Interviewer: The target is the stress-response A/B barrel domain-containing protein from Tetrasphaera japonica.

Target sequence: MPDPGGHEPKPTRSLTHSTADGRKDTIMAIQQVTLSWLKEPDNEDHIRRLTEAAEKLKEIPGVCEVSIHPCARLGRPSQDETFHSALVVRFESAEAARAYGPHPLHVRAAELSQELTTQVRSYSYEL

Starting nanobody, numbered sequentially rather than by an antibody scheme: QVQLQESGGGLVQAGGSLRLSCAASGTTSKDSEWGWYRQAPGKEREFVAAIGFKNQPDYADSVKGRFTISRDNAKNTVYLQMNSLKPEDTAVYYCAVFFFTINAAFFDIYWGQGTQVTVSS

Predicted structure:
Amino acid sequence: MPDPGGHEPKPTRSLTHSTADGRKDTIMAIQQVTLSWLKEPDNEDHIRRLTEAAEKLKEIPGVCEVSIHPCARLGRPSQDETFHSALVVRFESAEAARAYGPHPLHVRAAELSQELTTQVRSYSYEL
Amino acid sequence: QVQLQESGGGLVQAGGSLRLSCAASGTTSKDSEWGWYRQAPGKEREFVAAIGFKNQPDYADSVKGRFTISRDNAKNTVYLQMNSLKPEDTAVYYCAVFFFTINAAFFDIYWGQGTQVTVSS
């Protein structure tokens, strides 16, 4: 029987670990969502290049998960469905999220985004 | 639109010091993050130092303890104090600023043109 792994989103939870002096600290994981409006939304080469750059972000220290997905056009009037893709990055901590910005792999992805998008909007939140 | 101008590069003997400056023309914001990067001939551009909007510095391991990044928001300027320079620090140094414009909703990167640092042994 095949293992039924990998289909469903994994649950999100706070990370906790003890310090050397025995105090418990809560390390707040951070999720960042970046919505992108593509200059050429149907250009499969542009989408491939953005996906490849996003996949490299997993190599950045403190990046736990990375995924990139098209807008789900559900027809809901209360939702902004004008964006074309969402990049989702989960960080182990706020410190990891801050170090991510200037990291060369992120800078390369941001340069590509600057070339291929008309607009981005980015949101970070605690998990 | 932002334009960045680096200065302070040059030739220095190993063990010496240089201070790089990068001044922005145009509008920046207090939420901007700044970085210094370098590229030696035949190598990929690499991270040197960054300073975030809370003035928290971060450094590449190869420069920790020798280089210090700082910013002066009133002058729209970021600095890199480089001490105990080694020949391996020879490169073109670029500053970058990362921000978005309030009405454009972009996250943009602006780069300077670079300043040469050469460390002779």
């Amino acid at each position: 029987m095949p293992d039924p792994g990998g289909h469903e989103p994994k649950p999100t939870r706070s990370l906790t670990h003890s310090t050397a002096d025995g105090r418990k600290d809560t390390i707040m994981a951070i999720q960042q969502v970046t919505l992108s409006w593509l200059k050429e939304p149907d250009n499969e080469d542009h989408i491939r290049r953005l996906t490849e750059a996003a996949e490299k972000l997993k190599e950045i220290p403190g990046v736990c998960e990375v995924s990139i997905h098209p807008c789900a056009r559900l027809g809901r009037p209360s939702q902004d469905e004008t964006f074309h893709s969402a990049l989702v990055v989960r960080f182990e901590s706020a410190e990891a999220a801050r170090a991510y910005g200037p990291h060369p792999l992120h800078v390369r992805a941001a340069e590509l985004s600057q070339e291929l998008t008309t607009q981005v909007r980015s949101y970070s939140y605690e998990l | 639109q932002v334009q960045l101008q680096e200065s302070g590069g040059g030739l220095v003997q190993a063990g010496g010091s240089l201070r790089l400056s990068c001044a922005a023309s145009g509008t920046t914001s207090k939420d901007s993050e700044w970085g210094w990067y370098r590229q030696a001939p035949g190598k990929e551009r690499e991270f040197v130092a960054a300073i975030g909007f809370k003035n928290q510095p971060d450094y590449a391991d190869s420069v920790k303890g020798r280089f210090t990044i700082s910013r002066d928001n009133a002058k729209n300027t970021v600095y890199l104090q480089m001490n105990s320079l080694k020949p391996e620090d020879t490169a073109v140094y670029y500053c970058a600023v990362f921000f978005f414009t309030i009405n454009a909703a972009f996250f943009d990167i602006y780069w300077g043109q670079g300043t040469q640092v050469t460390v002779s042994s």

Designer: All the structures and binding outcomes here are predictions, with nothing measured.

Interviewer: What happens with A105I and I109K in the binder's CDR3?

Designer: Ala105 rests against target Gln119, while Ile109 contacts target Val107 and Ala110 and makes a backbone hydrogen bond to Gln114. The variant ranks far lower than the start, which remains the current lead. No reliable pose emerges. Putting charge against a nonpolar helix patch may be costly, though the branched Ile105 could also be responsible.

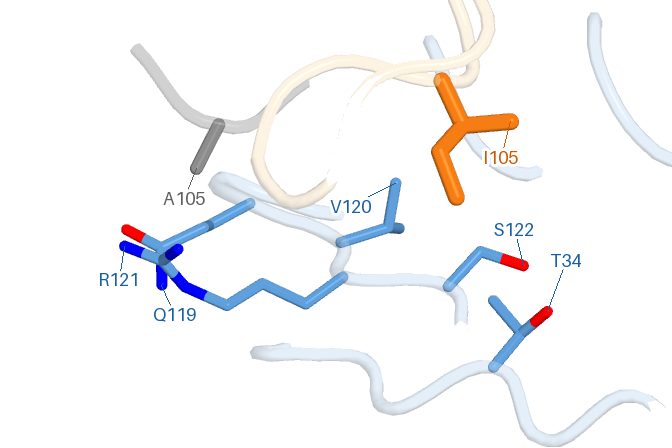
A105I overlaid on the earlier pose, with the old side chain gray, the new one orange, and target Gln119, Val120 and Arg121 blue. Throughout, dashed lines are the polar contacts of just the one model drawn; the text goes by what most predictions agree on, which may be fewer bonds.

Interviewer: What about F98M with I109V?

Designer: Binder Phe98 and Ile109 both lean on target Val107. Predicted binding is reduced, and the model cannot place the variant with confidence. Both replacements stay hydrophobic, so size or shape may matter here.

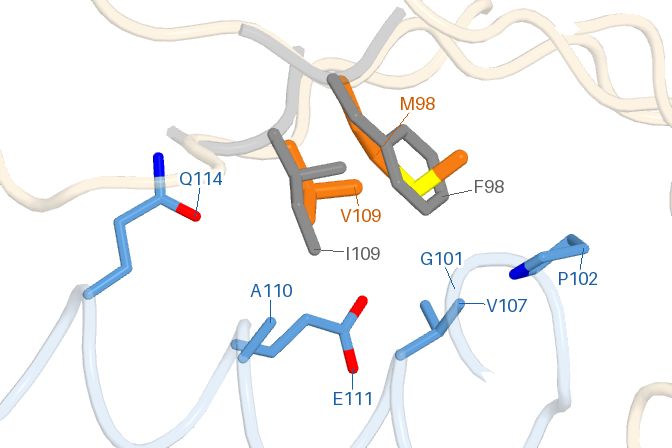
F98M and I109V near target Pro102, Val107, Ala110 and Gln114.

Interviewer: And E33A with F106Y?

Designer: Glu33, in CDR1, has no consistent target contact, while binder Phe106 lies against target Thr118 and Gln119. This is a poorer predicted binder. Its pose is uncertain, so contacts cannot tell us whether the lost charge or the added hydroxyl matters.

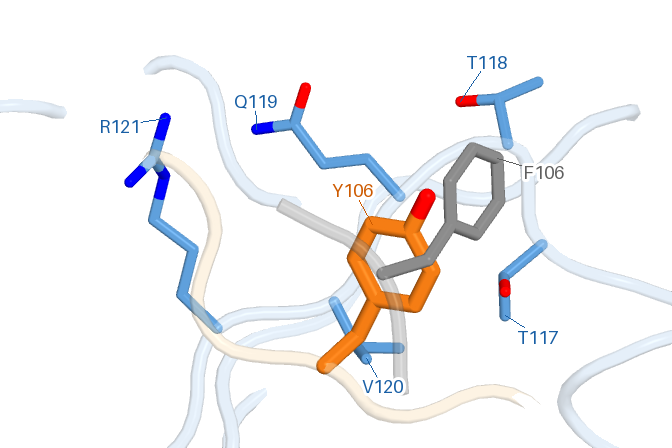
F106Y overlaid on the earlier pose, beside target Thr118, Gln119 and Val120.

Interviewer: How do A105M and D108A fare?

Designer: Binder Ala105 contacts target Gln119, and Asp108 only grazes target Gln114. Predicted binding is essentially unchanged, so the start stays the current lead. Met105 forms a backbone-to-backbone hydrogen bond with target Val120 and rests on Arg121, while binder Ala108 still grazes Gln114. The new strand contacts bring no evident net gain.

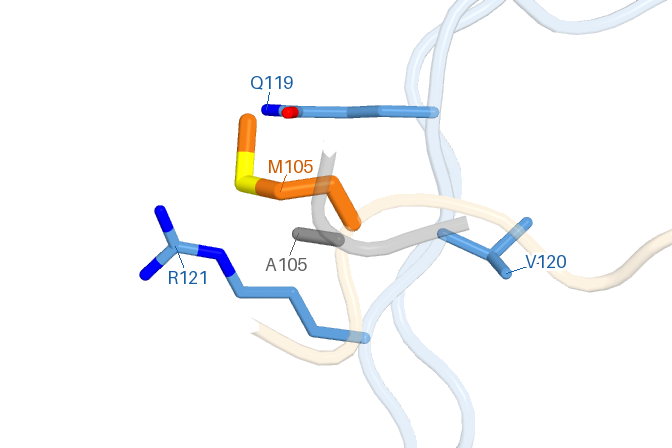
A105M beside target Gln119, Val120 and Arg121.

Interviewer: Suppose W34T, A105K, F106K and I109V come together?

Designer: Trp34, in CDR1, makes no stable target contact. Binder Ala105 and Phe106 meet the target strand around Gln119, and Ile109 meets the helix. The variant ranks lower. With four replacements and no dependable pose, none can be singled out as the cause.

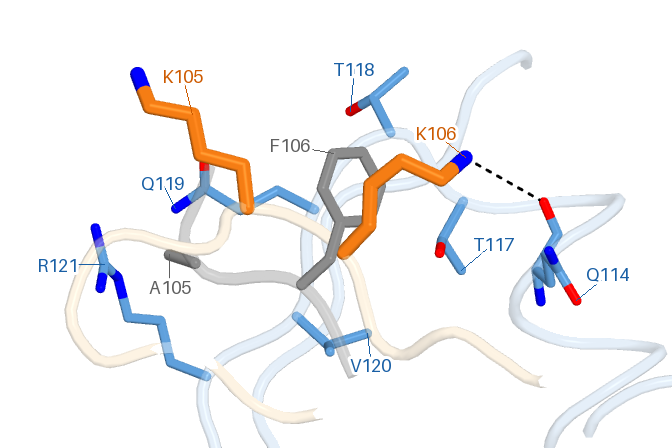
A105K and F106K near target Gln114 and Thr117 through Arg121.

Interviewer: What about G52D with A105K?

Designer: Gly52, in CDR2, has no regular partner on the target, and binder Ala105 touches target Gln119. Predicted binding is improved, and this becomes the current lead. The pose shifts, with Asp52 lying against target Arg98 in a salt bridge and Lys105 just brushing target Gln119 and Val120. The charge pairing is a plausible reason, though the two replacements are not separated.

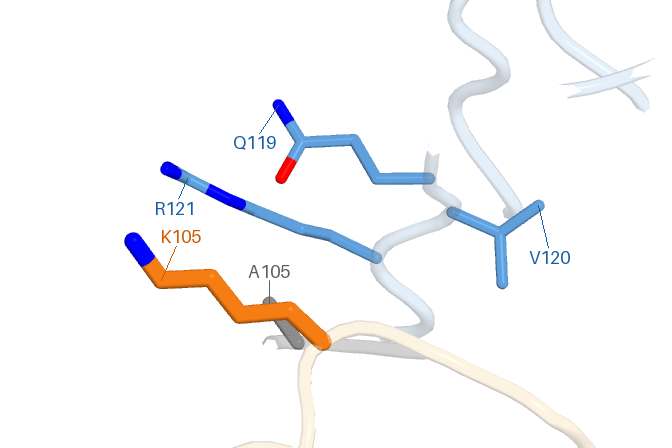
A105K beside target Gln119, Val120 and Arg121.

Interviewer: From there, what do D52E and F106L do?

Designer: Binder Asp52 holds that salt bridge, and Phe106 now only skims target Val120. Predicted binding is far weaker, with no trustworthy pose. Glutamate keeps the charge but reaches farther, which may spoil the pairing; losing the ring at 106 could also contribute.

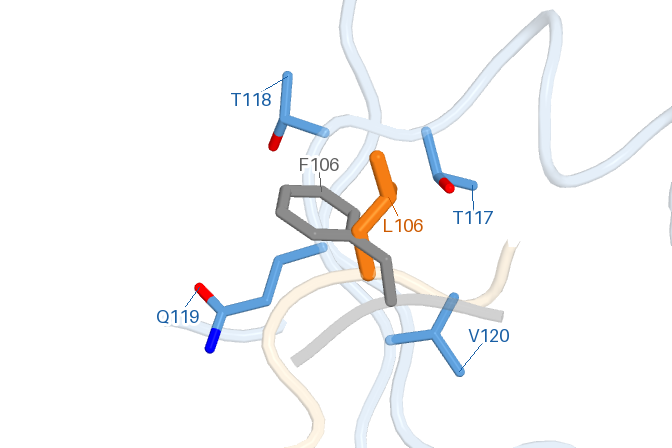
F106L near target Thr117 through Val120.

Interviewer: And F98P with F107K?

Designer: Binder Phe98 contacts target Val107, and binder Phe107 sits against target His106 and Ala110. By the model, this variant is far less likely to bind, and its placement is unresolved. Two aromatic contacts with the helix are removed at once, and proline may also distort the base of CDR3.

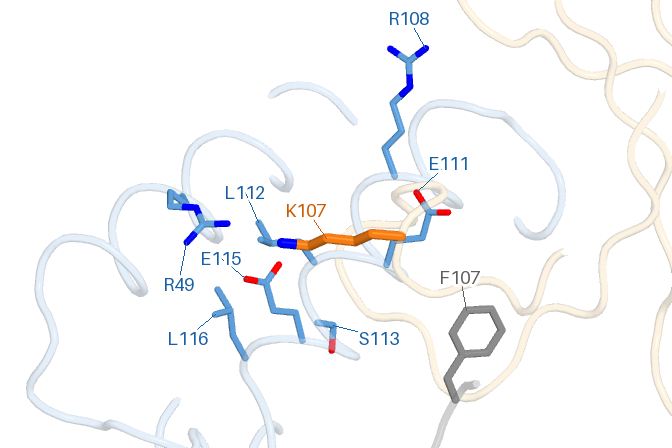
F107K overlaid on the earlier pose, with target Arg49, Arg108, Glu111, Leu112 and Glu115 among the residues drawn.

Interviewer: How about N55D and F106K?

Designer: Asn55, in CDR2, has no lasting target contact, and binder Phe106 lightly touches target Val120. The variant ranks higher and becomes the current lead. Asp55 also lacks a steady partner, but Lys106 hydrogen-bonds to the backbone of target Gln114 and Thr117 and rests on Thr118. Lysine can donate hydrogen bonds to carbonyls where a phenyl ring cannot, which may outweigh its closeness to positively charged target Lys39. An indirect contribution from Asp55 remains possible.

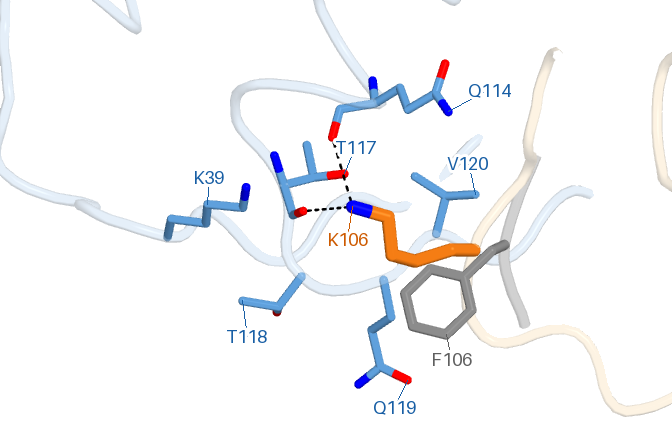
F106K with target Lys39, Gln114, Thr117 and Thr118.

Interviewer: What follows from A50G and F107L?

Designer: Binder Ala50 sits against target Pro102, and Phe107 against target Ala110. The result is a much poorer predicted binder, without a convincing pose. Both replacements trim nonpolar side chains, so they may loosen the fit at two places.

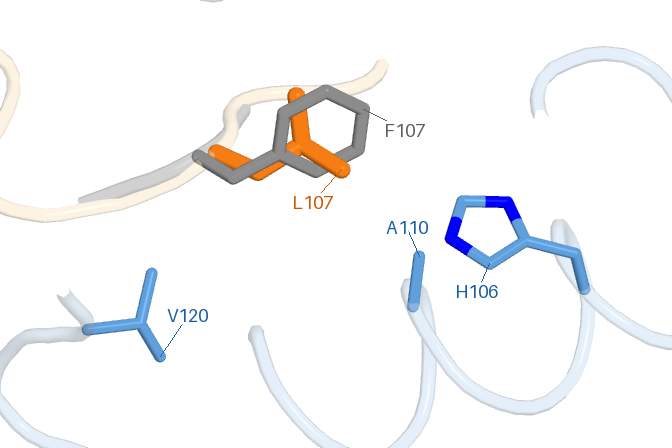
F107L near target His106, Ala110 and Val120.

Interviewer: And D52P with D108S?

Designer: In the current lead, Asp52 rests on target Arg98 and Asp108 grazes target Gln114. This variant ranks far lower. Pro52 has no steady contact, while Ser108 still grazes Gln114. Binder Asp55 gains a salt bridge to Arg98, but binder Gln56 loses its packing there and Lys106 leaves target Thr118. Proline may reshape CDR2, at a cost the new salt bridge does not repay.

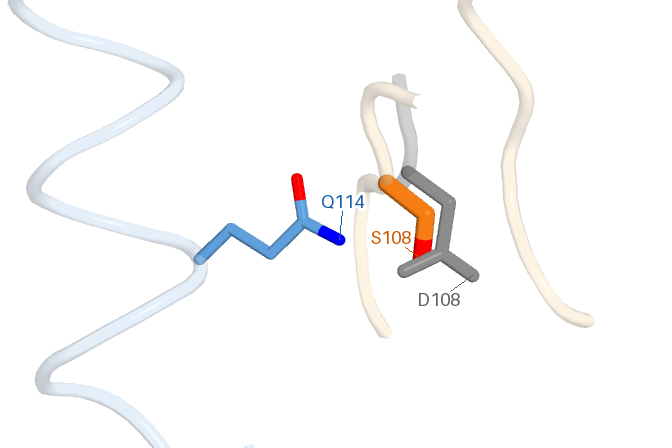
D108S beside target Gln114.

Interviewer: What about F107Y and I109V?

Designer: Both old residues contact target Ala110, and Ile109 also reaches target Val107. Predicted binding is weaker. Tyr107 keeps the Ala110 contact, while Val109 trades target Val107 for Glu111 and retains its backbone bond to Gln114. The hydroxyl may be unwelcome on this nonpolar patch, but such similar contacts do not clearly explain the drop.

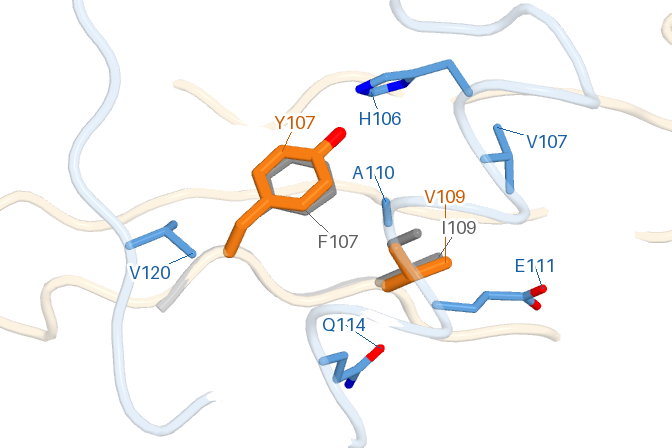
F107Y and I109V with target Val107, Ala110, Glu111 and Gln114.

Interviewer: How does A50S with F107I compare?

Designer: Binder Ala50 and Phe107 touch target Pro102 and Ala110, respectively. The model makes this variant less likely to bind. Ser50 stays on Pro102, but Ile107 only brushes target Ala110 and Gln114. Binder Lys106 loses its hydrogen bond to Gln114, and Gln56 comes off target Arg98. A branched side chain probably fills the ring's space poorly, although serine may share the blame.

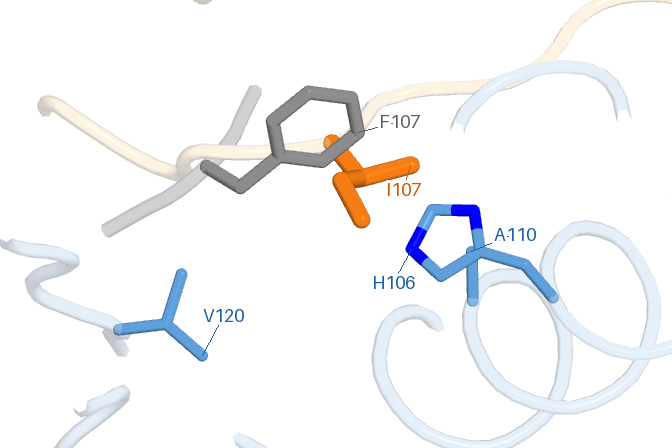
F107I near target His106, Ala110 and Val120.

Interviewer: And D58S with F107D?

Designer: Binder Asp58 skims target Arg98 and Ala99, while Phe107 rests on target Ala110. Predicted binding is reduced. Ser58 scarcely reaches target Pro102, and Asp107 only grazes target Gln114. Binder Phe100 gains contact with target His106, but Lys105 and Lys106 lose hydrogen bonds to the target backbone at Val120 and Gln114. This suggests the ring helps position its CDR3 neighbours.

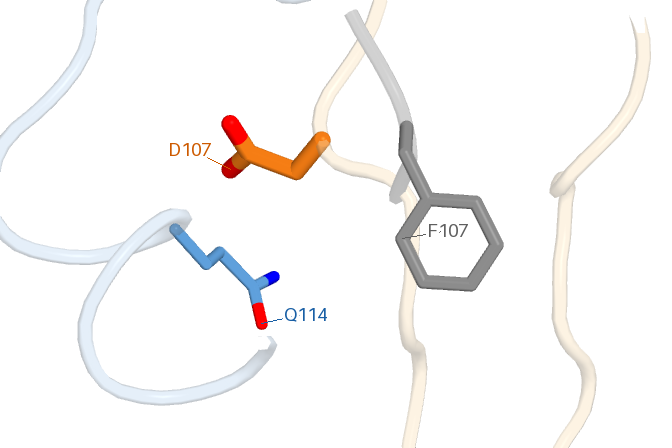
F107D near target Gln114, with the old binder overlaid on the new pose.

Interviewer: What happens with E33F, W34T, D108L and I109V?

Designer: Binder Glu33 and Trp34 lack steady contacts, Asp108 grazes target Gln114, and Ile109 lies on target Val107 and Ala110. This is a better predicted binder and becomes the current lead. Phe33 now covers target Gly101 and Pro102, Leu108 settles against Gln114, and Val109 contacts target Ala110 and Glu111 while keeping its backbone bond. Thr34 has no regular partner.

Elsewhere, binder Phe98 and Trp111 leave target Val107, Phe98 moves onto target His106 and Ala110, and Phe107 gains target Val120. Exchanging two largely idle acidic side chains for hydrophobic contacts probably helps, though no single replacement can take the credit.

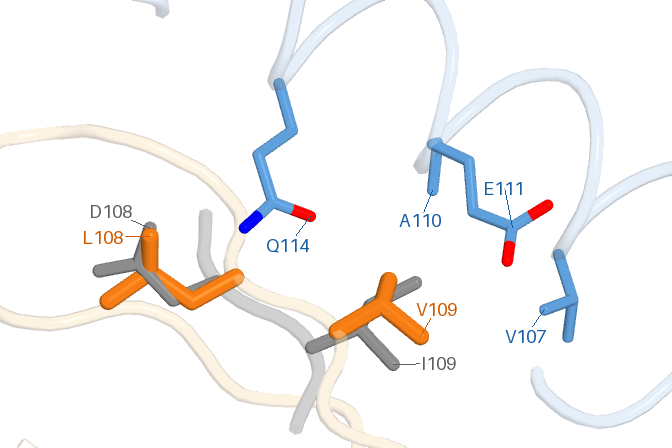
D108L and I109V with target Val107, Ala110, Glu111 and Gln114.

Interviewer: What about Q56R with I102E?

Designer: Binder Gln56 lies against target Arg98 and hydrogen-bonds to it, while Ile102 has no consistent contact. Predicted binding is stronger, and both replacements are kept. Arg56 still rests on Arg98, without the hydrogen bond and despite their like charges. Glu102 makes no steady contact, and binder Lys106 moves from target Thr118 to Gln119. Arginines can stack, but these contacts do not establish why the variant ranks higher.

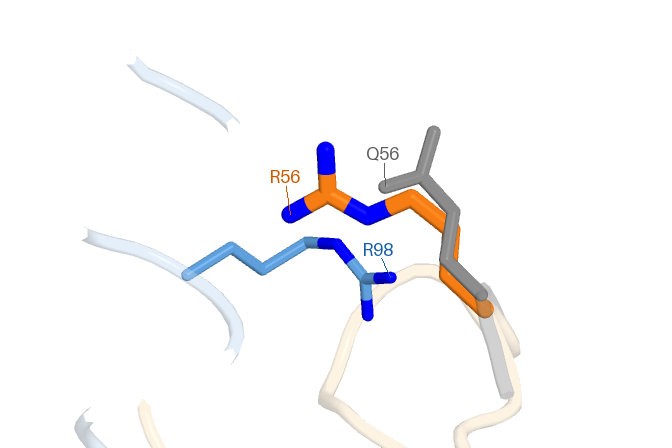
Q56R beside target Arg98.

Interviewer: Which design ranks highest overall?

Designer: That one, carrying E33F, W34T, G52D, N55D, Q56R, I102E, A105K, F106K, D108L and I109V. It ranks far higher than the start, and its interface is confidently predicted.

Final sequence: QVQLQESGGGLVQAGGSLRLSCAASGTTSKDSFTGWYRQAPGKEREFVAAIDFKDRPDYADSVKGRFTISRDNAKNTVYLQMNSLKPEDTAVYYCAVFFFTENAKKFLVYWGQGTQVTVSS

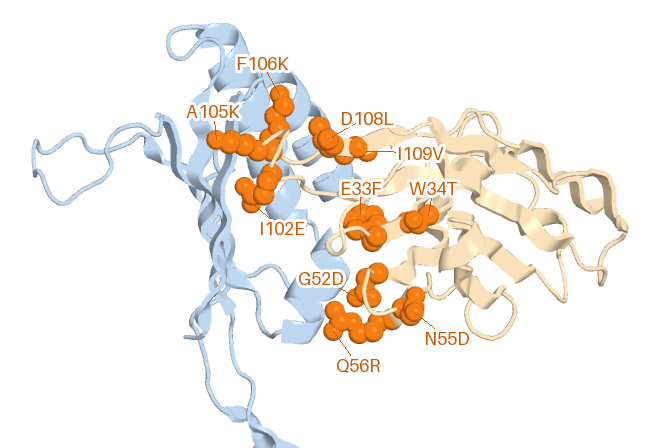
The final complex, with the target pale blue, the binder pale orange, and side chains that differ from the start as orange spheres.

Interviewer: So what does this target want from a binder?

Designer: The predictions favor nonpolar cover around target Pro102: aromatic rings at binder positions 33, 37 and 47, with Tyr37 bonding to the target backbone, and a small alanine at 50. Along the target helix from His106 to Gln114, they favor binder Phe98, Leu108 and Val109, with Trp111 hydrogen-bonding to target Glu111.

At the target strand, binder Phe100 and Phe107 contact Val120, and position 105 pairs with its backbone, as both lysine and methionine can. Binder Lys106 supplies hydrogen bonds to the target backbone at Gln114 and Thr117. Near target Arg98 the charge preference is less clear: binder Asp52 arrives with a salt bridge, yet Arg56 makes the contact in the final design.

The predictions argue against proline at binder positions 52 or 98, and against replacing Phe107, since every variant that does so ranks lower, though always with a second replacement present. Context also matters: W34T, A105K, F106K and I109V together reduce predicted binding in the starting nanobody, yet all four belong to the highest-ranked design.